Designing a minibinder against a Sphingopyxis barrel domain protein

The target is the conserved barrel domain protein from Sphingopyxis sp. EG6.

Target sequence: MASGEVRADVQSDGPSIEEIGDVFGLPRRGPARIVHALAQTGGEVIPDTELCALIGCSMPTLKVYTSEARTALHDLGIKGGINRERGRGYYMRRNAIPSLIQLCATARRGRGTYR

Starting binder sequence: MSKKIEKKIKKMLDKAPEVFAKVGLYRYRRSYSPKKLKNFKEFLKLVVKLIEVKNGNKDLSEKEIDKLLEKLDEVIKKL

In silico complex, binder last:
């Protein structure tokens, strides 16, 4: 289990997997699920095997998904959104998380309904 | 950073949700063209940069911030 207690600053207003996919242009939900999971941990490393279990994918597929997510975040200037820690797994830099959250929140406000 | 620049940043970030609302209408009714998608991604990229400046995570001069705000205005016209 990922031990990411991303508490008060993201818990009630954190972006959904669907919002992440829509904002960053990730048509497959696997890559969006990875972004969501890494942001939820507040910058903690999630091991490769745990990500595979969370997403329901193989290791080769995980590599494809992380590459796709990294490109989508980088395209919008969020560098360091998907980082590899050799021998362990992946993480999102702590400064990238507020940018992701605030961009998604801005898009959410424009779509009207907030619950 | 001067209070004038801070007000300009806030004004643009308060405007951004309205831009998202306009673009959202296109999603419900028709596919984005490649050109419109490219302009929308540029808009998002510039909004992220502005958020980073507001949060103190990117260090831009006031002149560079003014150029960023001008570029945002131009990109919005293409959406």
């Amino acid at each position: 289990m990922a031990s990411g207690e991303v508490r008060a600053d993201v818990q009630s207003d954190g972006p959904s997997i669907e919002e992440i996919g829509d904002v960053f242009g990730l048509p497959r939900r696997g890559p969006a699920r990875i972004v969501h999971a890494l942001a939820q941990t507040g910058g903690e490393v999630i091991p490769d095997t745990e990500l595979c279990a969370l997403i329901g994918c193989s290791m080769p597929t995980l590599k494809v998904y992380t590459s796709e997510a990294r490109t989508a975040l980088h395209d919008l200037g969020i560098k360091g959104g998907i980082n590899r820690e050799r021998g362990r797994g992946y993480y999102m830099r702590r400064n990238a998380i507020p940018s992701l959250i605030q961009l998604c929140a801005t898009a959410r406000r424009g779509r009207g309904t907030y619950r | 950073m001067s209070k004038k620049i801070e007000k300009k940043i806030k004004k643009m970030l308060d405007k951004a949700p309205e831009v998202f609302a306009k673009v959202g209408l296109y999603r419900y009714r028709r596919s984005y063209s490649p050109k419109k998608l490219k302009n929308f991604k540029e808009f998002l990229k510039l909004v992220v940069k502005l958020i980073e400046v507001k949060n103190g995570n990117k260090d831009l001069s006031e002149k560079e911030i003014d150029k960023l705000l001008e570029k945002l205005d131009e990109v919005i016209k293409k959406l």

All structures and binding outcomes here are computed predictions, not measurements.

What happens when the starting binder changes N to Y at position 55, in its second helix?

Prediction: The design scores about level with the start, which remains the current lead. The binder's N55 hydrogen-bonds to the target's Q102, and tyrosine keeps that bond while also resting against Q102. The added contact brings no evident benefit.

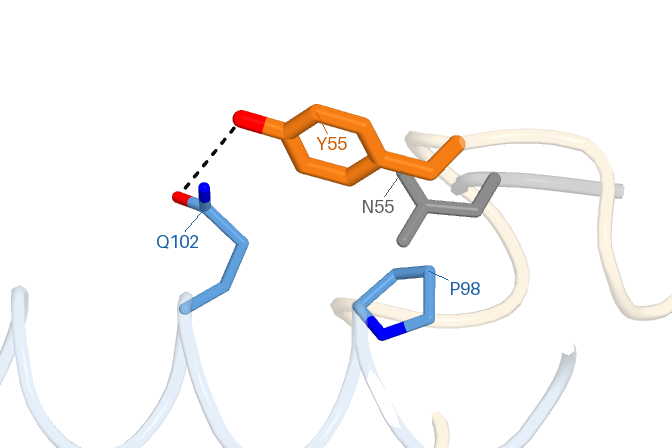
N to Y at position 55, with the old side chain gray, the new one orange, and target residues P98 and Q102 blue. Each close-up shows one of several predicted models, with close polar atoms joined by dashes; the text follows the consensus of the predictions, so the two can differ.

What about A to Q at position 16 and P to H at position 17, both in the first helix?

Prediction: This design scores far below the current lead. Beforehand, A16 grazes the target's T106, and P17 sits against its T106 and R109. Afterward, the binder cannot be placed reliably. The larger side chains may crowd the target helix, though either could be responsible.

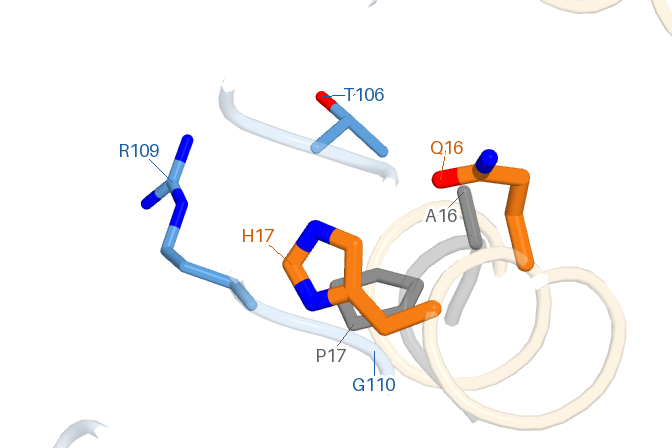
A to Q at position 16 and P to H at position 17, with target T106, R109 and G110.

How does I to S at position 51, in the second helix, fare?

Prediction: The binder is predicted to bind far worse. I51 lies against the target's Q102 and L103, and with serine there is no dependable bound structure. A small polar side chain probably cannot cover the surface that isoleucine buries.

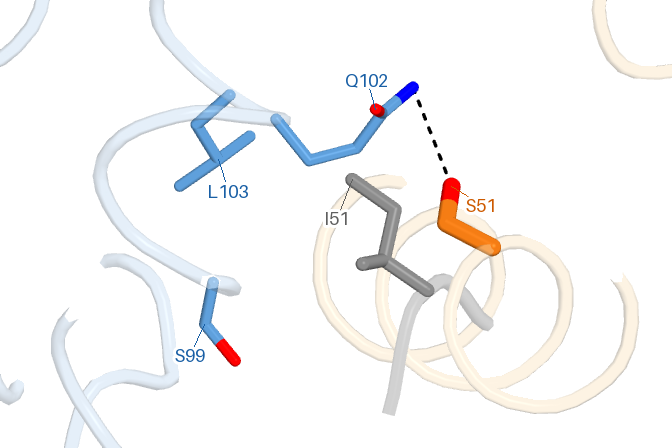
I to S at position 51, with target S99, Q102 and L103.

What comes of pairing P to L at position 17 with V to M at position 48?

Prediction: The predicted effect is strongly negative. In the current lead, P17 meets the target's T106 and R109, while V48, in the second helix, nestles against the target's hydrophobic I78 and L103. Both replacements are nonpolar, yet the binder's placement becomes uncertain, suggesting that size or shape matters at one or both sites.

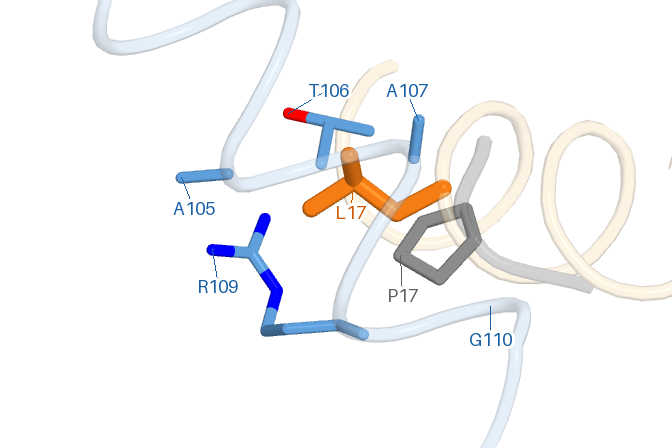
P to L at position 17, overlaid on the earlier pose, with target T106, R109 and G110.

And F to E at position 20 with K to L at position 45?

Prediction: The pair scores far below the current lead. F20, in the first helix, covers the target's T106 and A107, and K45, in the second, leans on the target's L76. The variant has no convincing bound arrangement. Burying glutamate's charge could be costly, but its effect cannot be separated from the loss of lysine.

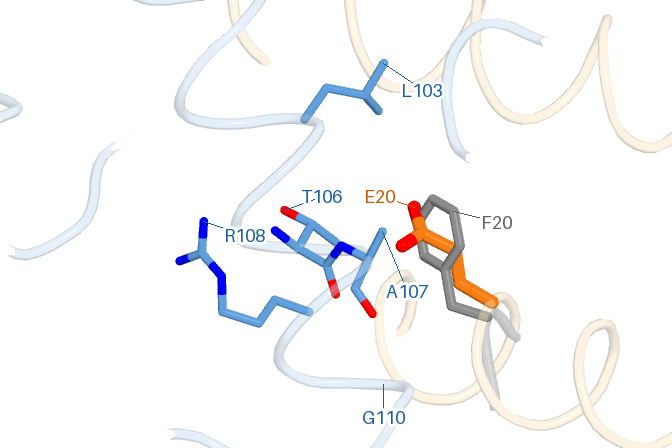
F to E at position 20, overlaid on the earlier pose, with target L103, T106 and A107.

What follows from V to H at position 48 and E to S at position 52?

Prediction: Binding is predicted to be much worse, and the new contacts cannot be established. E52, in the second helix, only brushes the target's G77 and S99. The likelier cause is putting a larger, polar histidine where valine meets the target's I78 and L103, although neither substitution is tested alone.

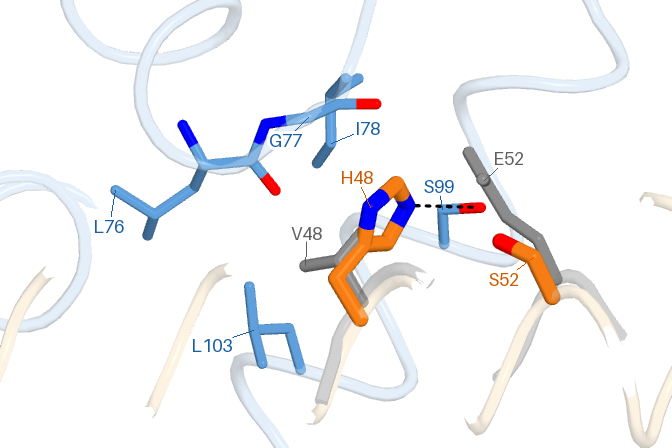
V to H at position 48 and E to S at position 52, with target I78, S99 and L103.

How does the binder respond to F to N at position 20 and R to I at position 27?

Prediction: It scores far below the current lead and finds no clear position on the target. The substitutions remove both the ring covering the target's T106 and A107 and the loop arginine that forms a salt bridge with the target's D22. Either loss could matter.

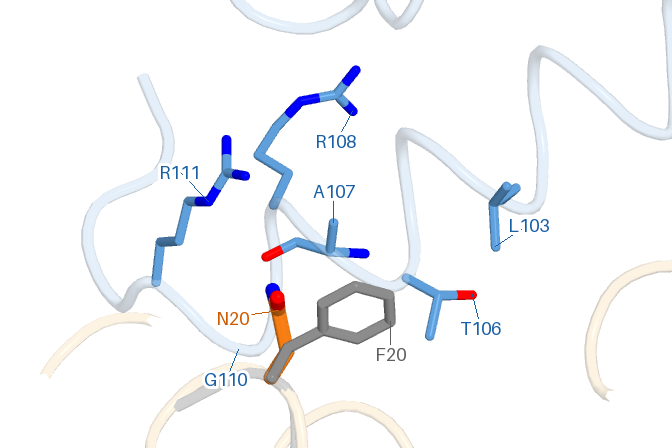
F to N at position 20, overlaid on the earlier pose, with target L103, T106 and A107.

What if F to L at position 20 comes with N to K at position 55?

Prediction: The predicted effect is large and negative, with no trustworthy complex to inspect. Leucine is hydrophobic, but its branched shape may fit the target's T106 and A107 poorly. Alternatively, lysine may fail to replace asparagine's hydrogen bond to the target's Q102.

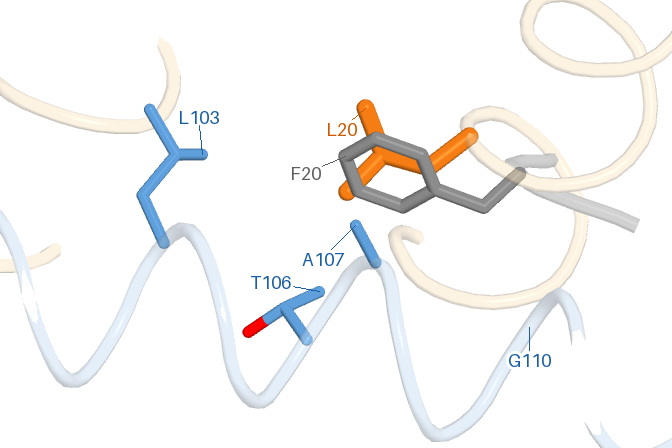
F to L at position 20, with target L103, T106 and A107.

What does K to S at position 41, in the second helix, do alone?

Prediction: The design is predicted to bind far worse, and its placement is unresolved. K41 makes only glancing contact with the target's D75 and L76, so the contacts do not explain so large a drop. Lost attraction between lysine and the acidic D75 is one possibility.

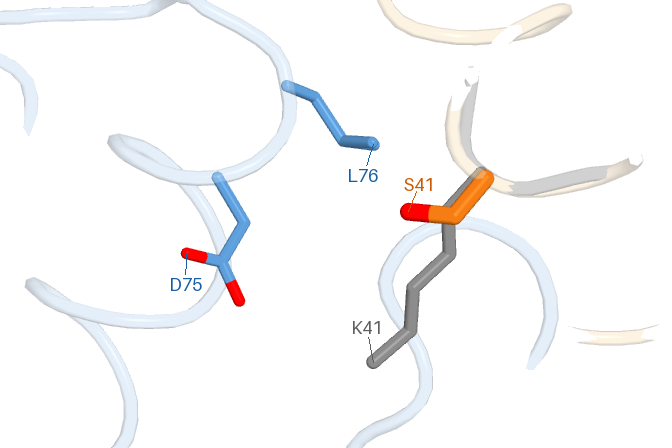
K to S at position 41, overlaid on the earlier pose, with target D75 and L76.

What about A to G at position 21, in the first helix, with Y to L at position 26, in the loop?

Prediction: This design scores above the start and becomes the current lead. A21 rests on the target's G110, whereas glycine only skims its G110 and Y114. Y26 has no steady target contact, but leucine settles against the target's D22. The binder's K22 also gains contact with the target's Y114. Smaller side chains may let this region seat differently, though neither substitution can take sole credit.

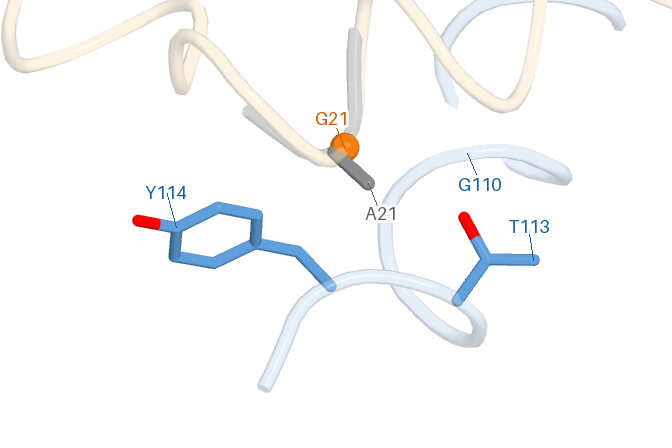
A to G at position 21, with target G110, T113 and Y114.

How do P to L at position 17 and G to V at position 21 affect this lead?

Prediction: Together they score far below it, leaving no reliable bound structure. P17 fits against the target's T106 and R109, and G21 lies near its G110 and Y114. Branched side chains plausibly need more room than this face of the helix has.

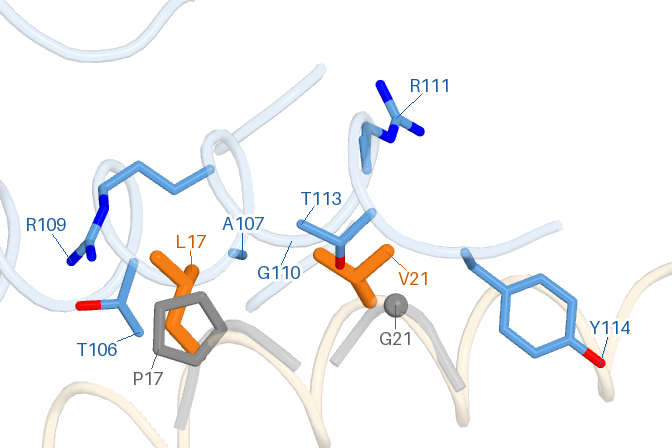
P to L at position 17 and G to V at position 21, overlaid on the earlier pose, with target T106, R109, G110 and Y114.

What does I to S at position 51 do with the binder's G21 and L26 in place?

Prediction: The predicted effect is again strongly negative. Without isoleucine against the target's Q102 and L103, the binder cannot be positioned with confidence. The same result in two backgrounds suggests that this site needs a substantial side chain.

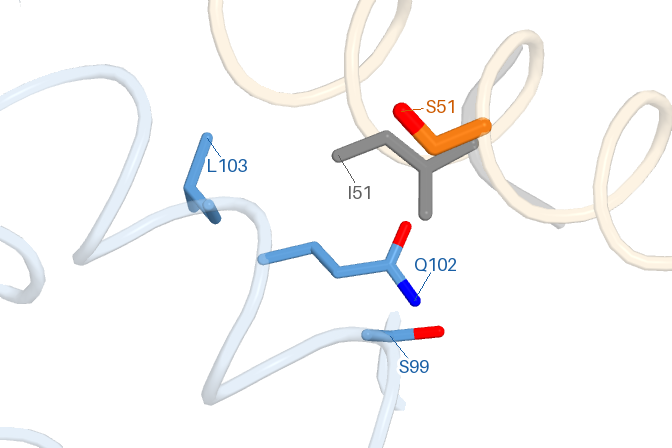
I to S at position 51, overlaid on the earlier pose, with target S99, Q102 and L103.

How does K to L at position 22, in the first helix, compare?

Prediction: It is predicted to bind worse than the current lead. Lysine lies along the target's Y114, while leucine hardly reaches it. Lysine's long, flexible chain and positive tip may suit an aromatic ring better than a shorter, branched group does.

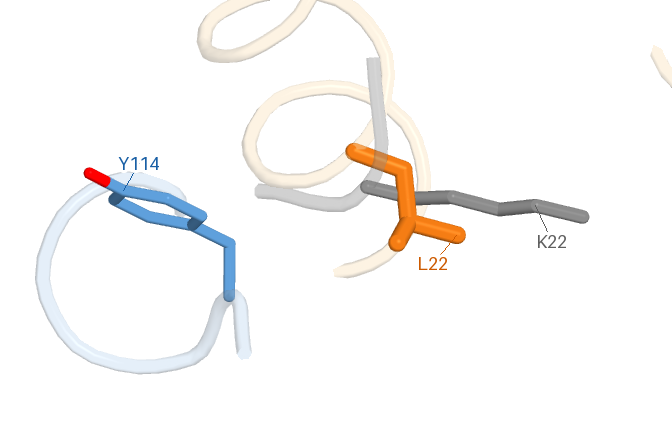
K to L at position 22, with target Y114.

What happens with F to M at position 20 and I to Y at position 51?

Prediction: The predicted effect is positive, and both substitutions join the current lead. Methionine keeps phenylalanine's contacts with the target's T106 and A107, though not the one with L103 seen in the preceding lead. Tyrosine also gives up the target's L103, but stays against Q102 and adds a hydrogen bond to T106, which isoleucine's side chain cannot make. Elsewhere, the binder's N57 meets the target's N95 and hydrogen-bonds to its backbone, while the binder's K41 loses a salt bridge that the preceding lead makes with the target's D75. Flexible methionine may accommodate the new ring, but the gain belongs to the pair.

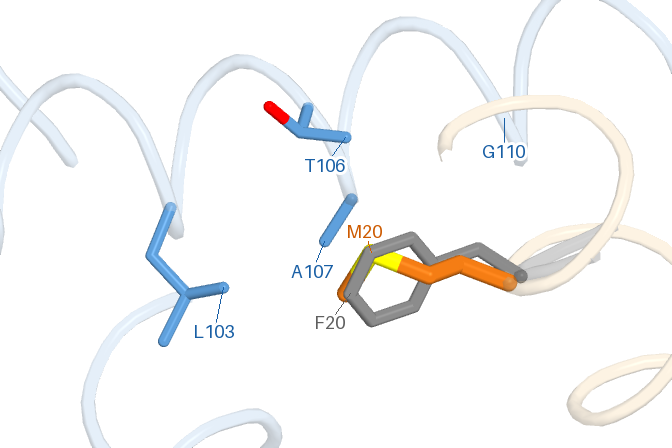
F to M at position 20, with target L103, T106 and A107.

And K to M at position 45 with E to D at position 52?

Prediction: The design scores far below the current lead, and how it would dock is unclear. K45 lies against the target's L76 and G77, while E52 lightly touches its G77 and S99. One substitution removes a charge and the other shortens an acidic side chain, but the contacts do not reveal which matters.

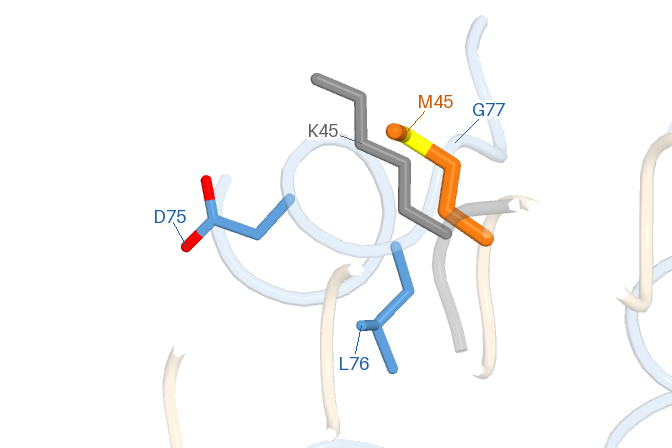
K to M at position 45, with target D75, L76 and G77.

What results from G to A at position 21 and L to G at position 44?

Prediction: The binder is predicted to bind far worse. Alanine makes fuller contact than glycine with the target's G110, R111 and Y114, but position 44, in the second helix, nearly loses its hold on the target's L76. The binder's K41 and K45 gain contact with the target's D75, including a salt bridge from K41, while its N57 leaves the target's N95. Glycine at 44 may cost both hydrophobic burial and helix stability, though alanine could contribute too.

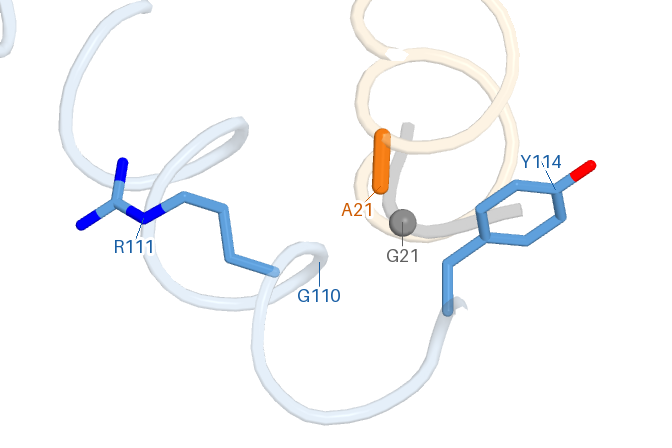
G to A at position 21, with target G110, R111 and Y114.

What does L to P at position 25, in the loop, do?

Prediction: The design scores above the current lead and replaces it. Leucine only grazes the target's Y114, whereas proline sits against the target's D22. The binder's L26 gains a backbone-to-backbone hydrogen bond with D22 and contact with the target's L76, and the binder's R27 hydrogen-bonds to the backbone of the target's E18. Proline restricts backbone motion, so it may hold the loop in a shape that helps its neighbors engage.

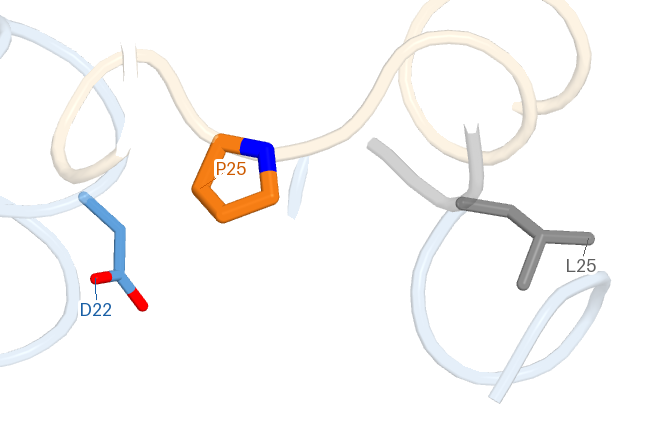
L to P at position 25, with the old binder overlaid on the new pose beside target D22.

How do P to A at position 17 and K to Y at position 41 fare?

Prediction: Their predicted effect is strongly negative, so neither is kept. Alanine retains proline's contact with the target's R109 but loses T106. Tyrosine still meets the target's L76 but cannot form the salt bridge to D75 that K41 makes in the current lead. The loop loses the contacts that L26 and R27 had just gained. New ones appear, including a salt bridge from binder D14 to target R109 and contacts from binder L26 and R29 to target D22, but apparently do not compensate.

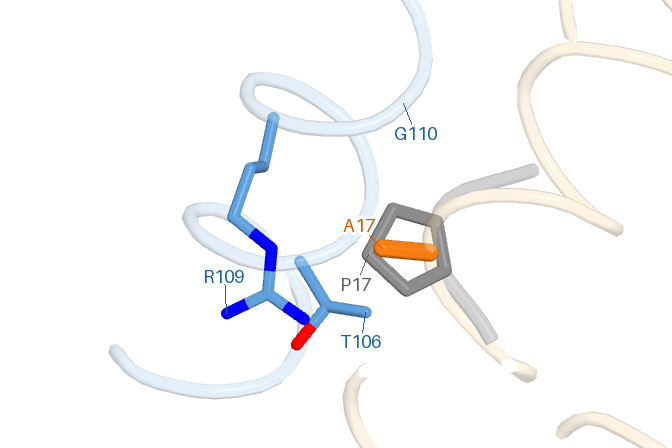
P to A at position 17, with target T106, R109 and G110.

The best design overall carries F to M at position 20, A to G at position 21, L to P at position 25, Y to L at position 26 and I to Y at position 51. It is predicted to bind far better than the start, with a confidently modelled interface.

Final binder sequence: MSKKIEKKIKKMLDKAPEVMGKVGPLRYRRSYSPKKLKNFKEFLKLVVKLYEVKNGNKDLSEKEIDKLLEKLDEVIKKL

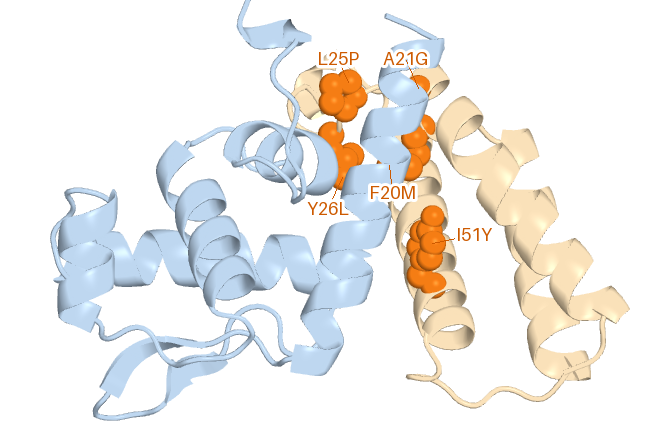
The final complex, with the target pale blue, the binder pale orange and the side chains that differ from the start as orange spheres.

Against the target's helix from Q102 to G110, the predictions favor a close fit from the binder's first helix: compact proline at 17, flexible, nonpolar methionine at 20 and glycine at 21, with lysine at 22 reaching the target's Y114. In the final complex, M20 touches the target's L103 as well as T106 and A107.

In the binder's second helix, they favor hydrophobic L44, V47 and V48 over the target's L76, I78 and L103. Beside these, K41 pairs with the target's D75, and K45 lies on its L76 and G77. Position 51 appears to need bulk, with tyrosine also offering a hydrogen bond, while either asparagine or tyrosine at 55 can bond to the target's Q102. In the loop, P25 and L26 accompany backbone hydrogen bonding around the target's D22, whose charge the binder's R27 complements.

The predictions argue most directly against serine at binder position 41 or 51 and leucine at 22. Every design that replaces P17, L44, K45 or V48, or puts glutamate, asparagine or leucine at 20, also scores far below its lead, but those warnings come from paired substitutions and are less certain for any single position.